Designing a nanobody against a nucleotidyltransferase family protein

An aspartate sits in a loop of the target, between a glycine and a lysine, with a proline nearby on either side. The target is a nucleotidyltransferase family protein from the TACK group, and the binder is a nanobody.

Target sequence: MLKAVILAGGLGTRLRPYTFMVPKPMLPLGDKPILEHIVCWLSSNGIKDIIIATGYLAHIIEDYFGNGTVVSPDVSIKYVRSAKPLSQGGQLKTVEKVIGKEPFIVTYGDVITDLDLKPLIKFHSEKRGLATLVARKLTTTSRFGVLHIDSDFSLKEWEEKPKTEALVNAGIYIFEPRIFNYIPENQVVSMDKVFQEAMARDERAYVYVSNANFIDIGDTNSYRMAVNEYTKRLGGV

Starting nanobody: EVQLVESGGGVVQPGGSLRLSCVASRITLGLNFMAWYRQTPGNQRDWLATILGKGITVYADSVKGRFTVSRDNAKNTVYLQMNSLRPEDTALYYCRDRKYRYWGQGTLVTVSS

Predicted complex (target, then binder):
Amino acid sequence: MLKAVILAGGLGTRLRPYTFMVPKPMLPLGDKPILEHIVCWLSSNGIKDIIIATGYLAHIIEDYFGNGTVVSPDVSIKYVRSAKPLSQGGQLKTVEKVIGKEPFIVTYGDVITDLDLKPLIKFHSEKRGLATLVARKLTTTSRFGVLHIDSDFSLKEWEEKPKTEALVNAGIYIFEPRIFNYIPENQVVSMDKVFQEAMARDERAYVYVSNANFIDIGDTNSYRMAVNEYTKRLGGV
Amino acid sequence: EVQLVESGGGVVQPGGSLRLSCVASRITLGLNFMAWYRQTPGNQRDWLATILGKGITVYADSVKGRFTVSRDNAKNTVYLQMNSLRPEDTALYYCRDRKYRYWGQGTLVTVSS
């Protein structure tokens, strides 16, 4: 059984004033906190051993979830508290001593998804890399024409409102435990820096492209949009 | 054990108002995560509103703008103010302490012309 880590220690400054009194993962989304949706999602995928990395207002999270049995009788939740903000990579390092020798799942405390973890776990085991990152496609449309010119400044092509696609990080990972060799203790390290360090030392990371739904709650506008989206799905009241 | 008692239901004409109360015993509500639901015969309970802490609130689309959830920690009570009531609001109304996951007995609201 794989362990999962939820990174839930951020200050949530972009969601102030909501987050002055509660941590972002505890904000309500329908009838339960954001973080409970995430724990339920992990549990529904068979992940029962969960570690929550906490920080800002950690006692609110820890008091709510306890040992995890309030979510499901077979769910076990443990906590690793950090005293200061460490960013995602730095916070990940804090759980090193409670991760065993097996690959483990990492997710952020502010992303709601219906992603099926079974194909992701299989993909990771088959690729045998240090890490697997989940990506989603993001399509953007230019609001204006894009012009291409030749070296003599003559017009070559006019692309009217072209679409671009990018693969963007969904905030869900599988790591091998050796990832901790690339993260210094008790330092502010972003997740992109963790990957940069690992790849500079010839580690391989693979990307799992998914069509699952993802709702990223990063600021007040995205929170309100997530609340509206979720309330439409509550069965027509 | 936590006990929740809903009250304030009754019969009201369309367009009327009622205020429901949910009194908790054996816990201090404090920062507790509290929600209101309603149920019509033969259907599942529908979520209506949630309050966390001193006033972080969210509402289902069907009641947004008409219903307001609030709390009075000194009285250990959560309220649901229901305005502009419609016949489809006729239901048995429940409060729930999300942390402890208890259901109260409910209070009946009937909106009839």
């Amino acid at each position: 059984m794989l362990k999962a880590v939820i990174l839930a220690g951020g200050l949530g400054t972009r969601l102030r004033p909501y987050t002055f009194m509660v941590p972002k993962p505890m904000l309500p989304l329908g009838d339960k906190p954001i973080l409970e949706h995430i724990v339920c999602w992990l549990s529904s995928n068979g992940i029962k051993d969960i570690i929550i990395a906490t920080g800002y207002l950690a006692h609110i999270i820890e008091d709510y979830f306890g040992n995890g049995t309030v979510v499901s009788p077979d769910v076990s939740i443990k906590y690793v508290r950090s005293a200061k903000p460490l960013s995602q990579g730095g916070q990940l390092k804090t759980v090193e001593k409670v991760i065993g020798k097996e690959p483990f799942i990492v997710t952020y405390g502010d992303v709601i998804t219906d992603l099926d973890l079974k194909p992701l776990i299989k993909f990771h085991s088959e690729k045998r890399g240090l890490a697997t990152l989940v990506a989603r496609k993001l399509t953007t449309t230019s609001r204006f024409g894009v012009l291409h010119i030749d070296s003599d400044f003559s017009l070559k092509e006019w692309e009217e409102k072209p679409k671009t696609e990018a693969l963007v990080n969904a905030g869900i990972y599988i790591f091998e435990p050796r990832i901790f060799n690339y993260i210094p203790e008790n330092q502010v390290v972003s997740m992109d820096k963790v990957f940069q360090e690992a790849m500079a030392r010839d580690e391989r990371a693979y990307v799992y492209v998914s069509n699952a739904n993802f709702i990223d709650i990063g600021d007040t506008n995205s929170y309100r949009m997530a609340v509206n989206e979720y309330t439409k799905r509550l069965g027509g009241v | 054990e936590v006990q929740l008692v809903e009250s304030g239901g009754g019969v009201v004409q369309p367009g009327g108002s009622l205020r429901l109360s949910c009194v908790a015993s054996r816990i201090t509500l404090g920062l507790n995560f509290m929600a209101w639901y309603r149920q019509t015969p033969g259907n599942q309970r529908d979520w209506l509103a949630t309050i966390l802490g001193k006033g972080i609130t969210v509402y289902a689309d069907s009641v947004k703008g008409r219903f307001t959830v609030s709390r009075d920690n000194a009285k250990n009570t959560v309220y649901l103010q229901m305005n502009s009531l419609r016949p489809e609001d006729t239901a048995l109304y429940y409060c729930r302490d999300r942390k402890y996951r208890y259901w109260g007995q409910g209070t009946l609201v009937t909106v009839s012309s």

Every structure and outcome here is computed, and none has been confirmed by experiment. Numbering runs sequentially along each chain and follows no antibody scheme.

That aspartate is target D31, initially contacted by binder F33, Y37, W47 and R98. Each variant edits the baseline, meaning the best nanobody so far.

Problem: If the T50->S variant were built, would it be expected to bind better than the baseline?

Solution: Probably not; it is predicted to fall far short. Binder T50, in CDR2, hydrogen-bonds to the backbone of target G30. Serine keeps the hydroxyl and loses a methyl group, but the variant cannot be placed reliably on the target, so the cause is unclear. T50 stays.

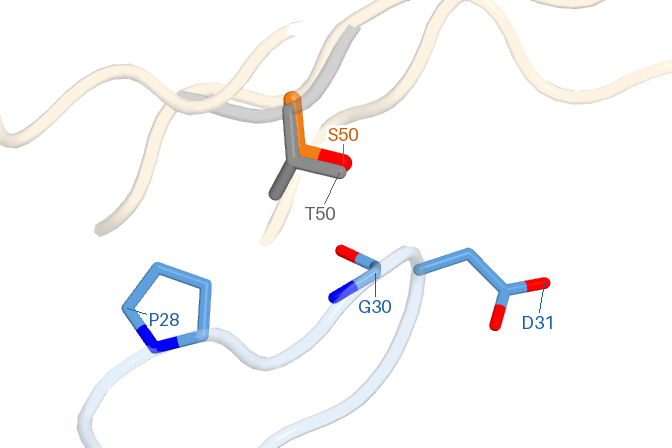
T50->S laid onto the baseline pose near target P28, G30 and D31, with the old side chain gray, the new one orange and target residues blue. These views use one predicted model apiece and draw its polar contacts as dashes; the text goes by what most predictions agree on, which may be fewer bonds.

Problem: Summarise the predicted effect of L52->I on binding.

Solution: Modelled binding improves. In CDR2, leucine touches only target V22, whereas isoleucine also reaches M26 and P28. Binder T50 gains contact with target P28, and binder I56 with target Y18. Branching nearer the backbone seems to suit this hydrophobic patch. The edit is kept.

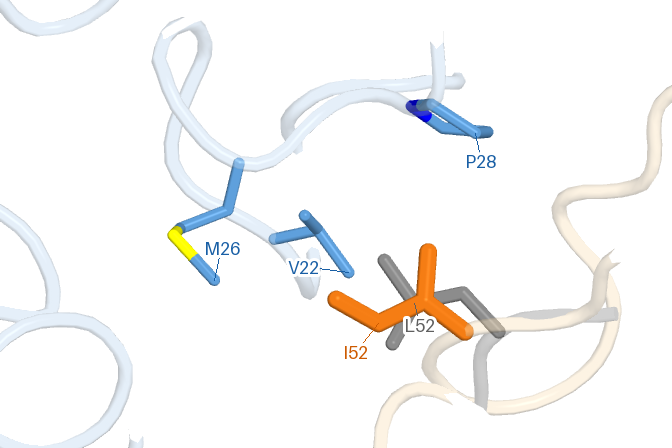
L52->I beside target V22, M26 and P28.

Problem: Does F33->V compromise predicted binding?

Solution: Yes, severely. Binder F33, in CDR1, rests against target P28, D31, K32, P33 and Y64. With valine no dependable pose emerges, probably because it cannot fill the space the ring leaves. F33 stays.

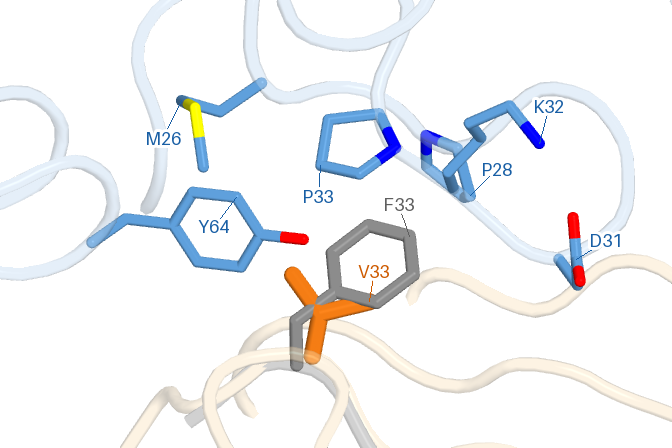
F33->V among target M26, P28, D31, K32, P33 and Y64.

Problem: Would a variant with Y59->V and R98->S be expected to beat the baseline?

Solution: Probably not; it is predicted to bind less well. Binder R98, in CDR3, forms salt bridges with target D31 and E36 and lies against K32 and Y64. Serine offers only a hydrogen bond to the D31 backbone. In CDR2, valine loses Y59's glancing contact with target T231, and binder T50 leaves target P28. The lost salt bridges are a plausible cause, though neither edit is isolated. Both are dropped.

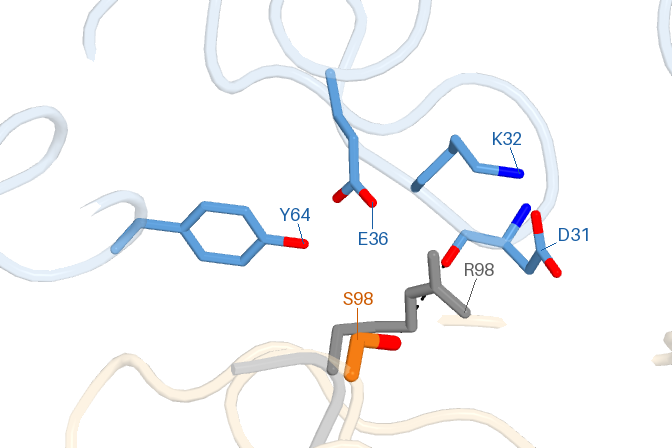
R98->S near target D31, K32, E36 and Y64.

Problem: What do K54->M and R101->L together mean for computed binding?

Solution: It is about unchanged. Binder R101, in CDR3, gives up a salt bridge to target E36 and a hydrogen bond to the V70 backbone, though leucine still touches V70. In CDR2, methionine grazes target M21, where lysine had no steady partner. Contacts with target I60, D31 and D63 also lapse, so the contacts do not explain the tie. The baseline stands.

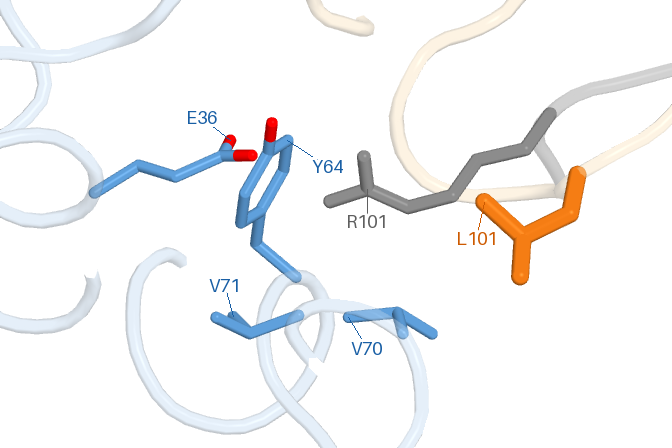
R101->L near target E36, Y64, V70 and V71.

Problem: Is F33->S predicted to weaken binding?

Solution: Yes, greatly. Small, polar serine replaces the ring lying between the target's loop and Y64, and no trustworthy complex results. As with valine, lost hydrophobic bulk is the likely reason. The edit is discarded.

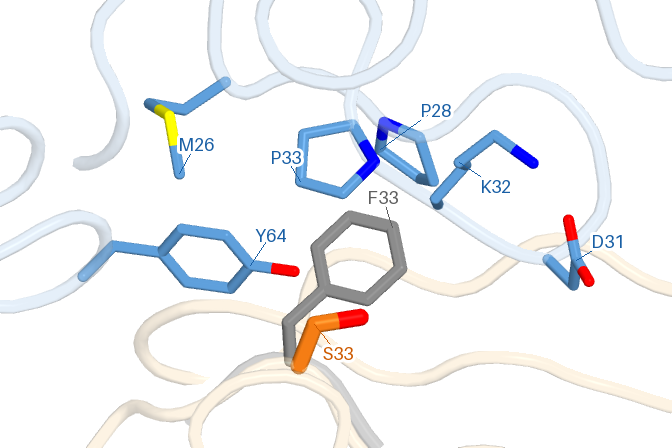
F33->S among target M26, P28, D31, K32, P33 and Y64.

Problem: If made, would the T50->E variant outdo the baseline?

Solution: Probably not; its predicted binding is far poorer. Threonine touches target P28 and bonds to the G30 backbone, while the glutamate variant has no reliable pose. A longer, negative side chain may crowd the loop and repel target D31. The baseline is unchanged.

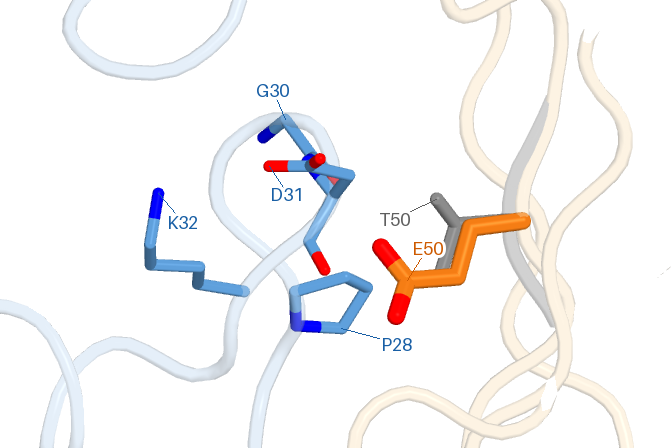
T50->E laid onto the baseline pose near target P28, G30, D31 and K32.

Problem: Summarise the binding consequence of T50->S with K54->S.

Solution: Predicted binding is enhanced, and both edits are kept. Binder S50 retains the bond to target G30 but loses P28, and position 54 has no steady contact before or after. Binder R98 loses its salt bridge to target D31 and its contact with K32, and binder K99 its bond to the target D63 backbone. These losses do not explain the gain. T50->S fares very badly in the starting design, so its effect apparently depends on binder I52, S54 or both.

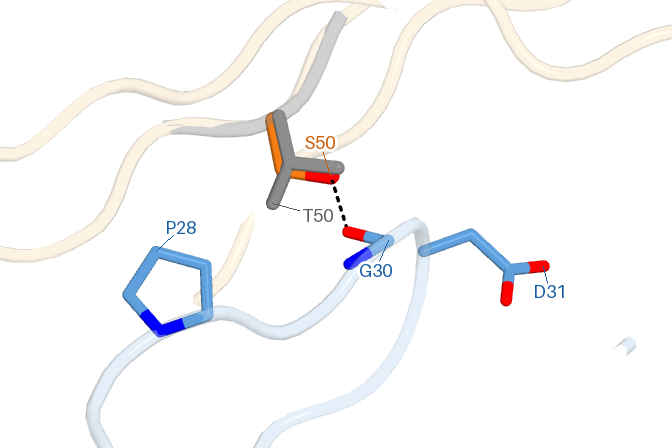
T50->S beside target P28, G30 and D31.

Problem: Do I56->Q and R98->S compromise modelled binding?

Solution: Yes, heavily, and no convincing pose remains. Binder I56, in CDR2, nestles against target Y18, V22, L27 and P28, a greasy surface that probably suits polar glutamine poorly. Serine at 98 also cannot form the salt bridge to target E36. Either edit could contribute, and neither is kept.

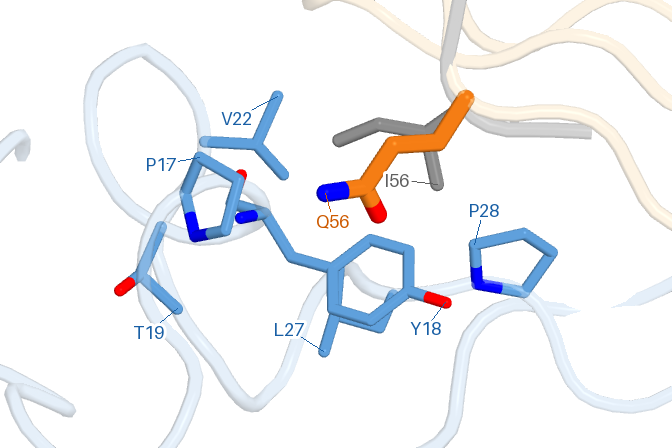
I56->Q laid onto the baseline pose near target P17, Y18, T19, V22, L27 and P28.

Problem: Would the G55->D variant be expected to bind better than the baseline?

Solution: Most likely, yes. Neither glycine nor aspartate at this CDR2 position steadily touches the target, so contacts offer no explanation. An effect on loop shape or overall charge is possible. D55 joins the baseline.

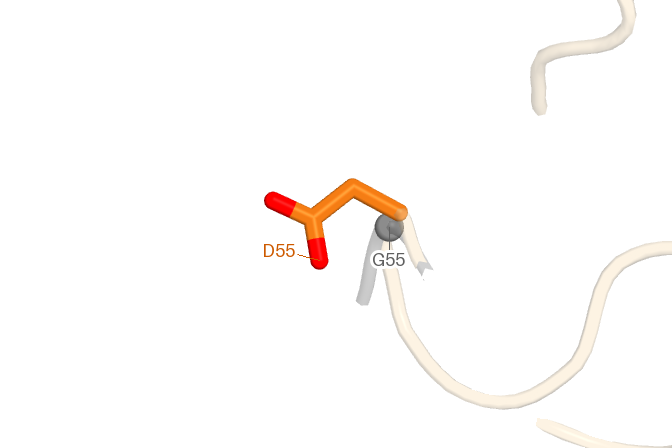
G55->D, with no target residue close enough to draw.

Problem: What is the predicted consequence of R98->H?

Solution: Modelled binding is much reduced. Histidine keeps the bond to the target D31 backbone and the contact with Y64, but loses the salt bridge to E36. Being shorter and mostly neutral, it probably cannot replace that pairing, even though it avoids arginine's like-charge approach to target K32. R98 stays.

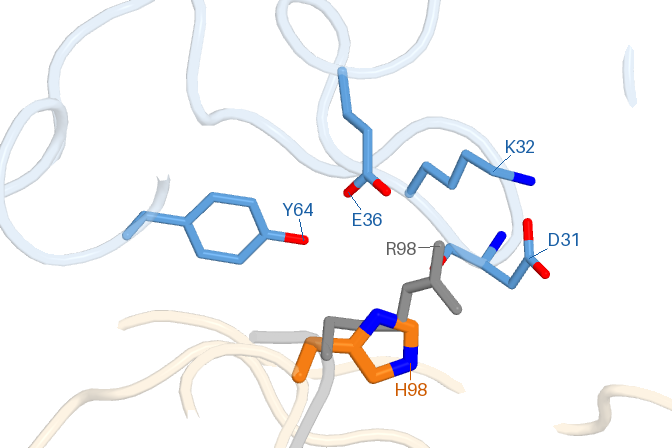
R98->H near target D31, K32, E36 and Y64.

Problem: Are S50->D and I56->P together predicted to impair binding?

Solution: Yes, by a wide margin, and the variant has no credible placement. Aspartate replaces the hydroxyl that bonds to target G30. Proline may bend CDR2 and spoil its fit against target Y18, V22, L27 and P28. The effects cannot be separated, and both edits are dropped.

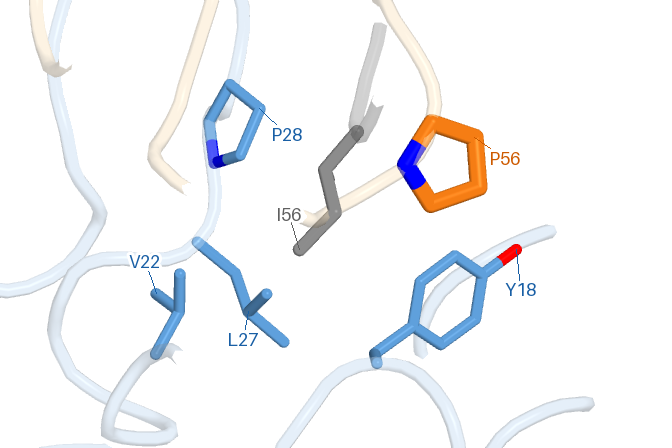
I56->P laid onto the baseline pose near target Y18, V22, L27 and P28.

Problem: If built, would a variant with F33->L and I52->T beat the baseline?

Solution: Probably not; it is predicted to trail far behind, with no reliable pose. Leucine lacks the flat ring that meets the target's loop and Y64, and threonine brings a hydroxyl to target V22, M26 and P28. Either could loosen the packing. Neither is kept.

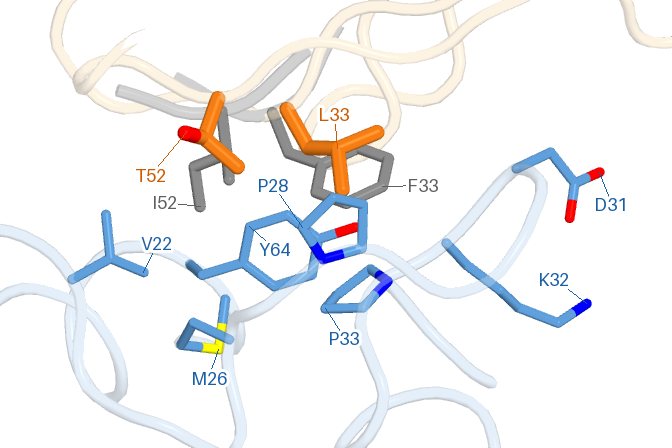
F33->L and I52->T among target V22, M26, P28, D31, K32, P33 and Y64.

Problem: Summarise what R96->I does to computed binding.

Solution: It improves, and the edit is kept. This CDR3 position has no steady target contact with either side chain. Binder R101 gains a hydrogen bond to target Y64 while binder K99 loses contact with it, suggesting an indirect adjustment of CDR3.

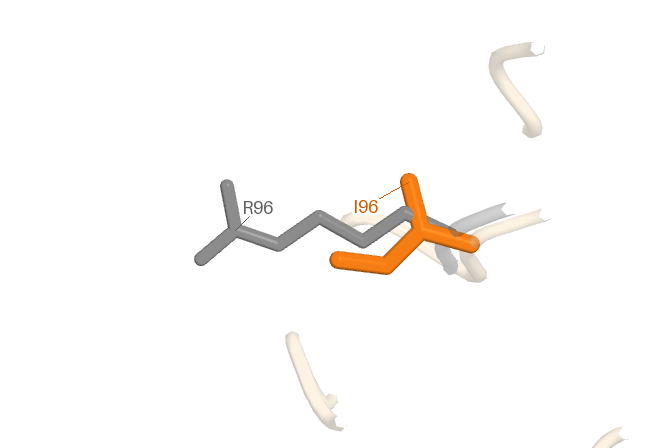
R96->I, with no target residue close enough to draw.

The best design carries T50->S, L52->I, K54->S, G55->D and R96->I. It is predicted to bind far better than the start, and its interface is modelled with confidence.

Final nanobody: EVQLVESGGGVVQPGGSLRLSCVASRITLGLNFMAWYRQTPGNQRDWLASIIGSDITVYADSVKGRFTVSRDNAKNTVYLQMNSLRPEDTALYYCIDRKYRYWGQGTLVTVSS

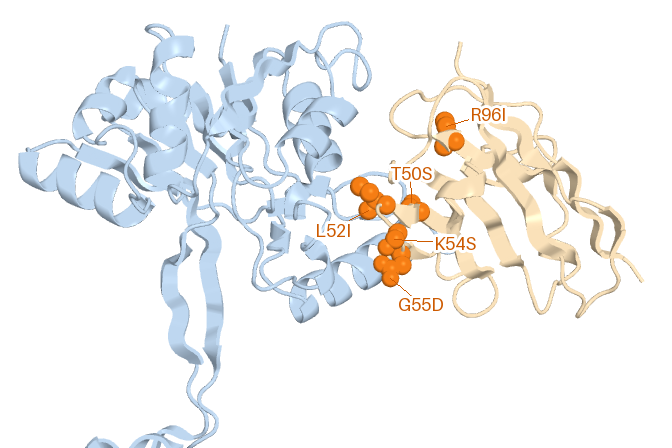
The final complex, with the target pale blue, the binder pale orange and side chains that differ from the start as orange spheres.

The predictions favor a binder that surrounds the target loop from P28 to P33. They prefer phenylalanine at binder position 33, isoleucine at 52 and 56 for the hydrophobic patch around target V22, and arginine at 98 to pair with target E36. Binder position 50 suits a small hydroxyl side chain directed at the target G30 backbone, with serine tolerated only alongside other edits. Binder Y37, W47 and V58 also line the loop, though their importance is untested. Away from direct contact, the favored design has binder S54, D55 and I96.

The predictions argue against smaller side chains at binder position 33, acids at 50 and loss of the long, positive side chain at 98. Polar residues at 52 or 56 and proline at 56 also look unfavorable, although that evidence comes only from paired edits.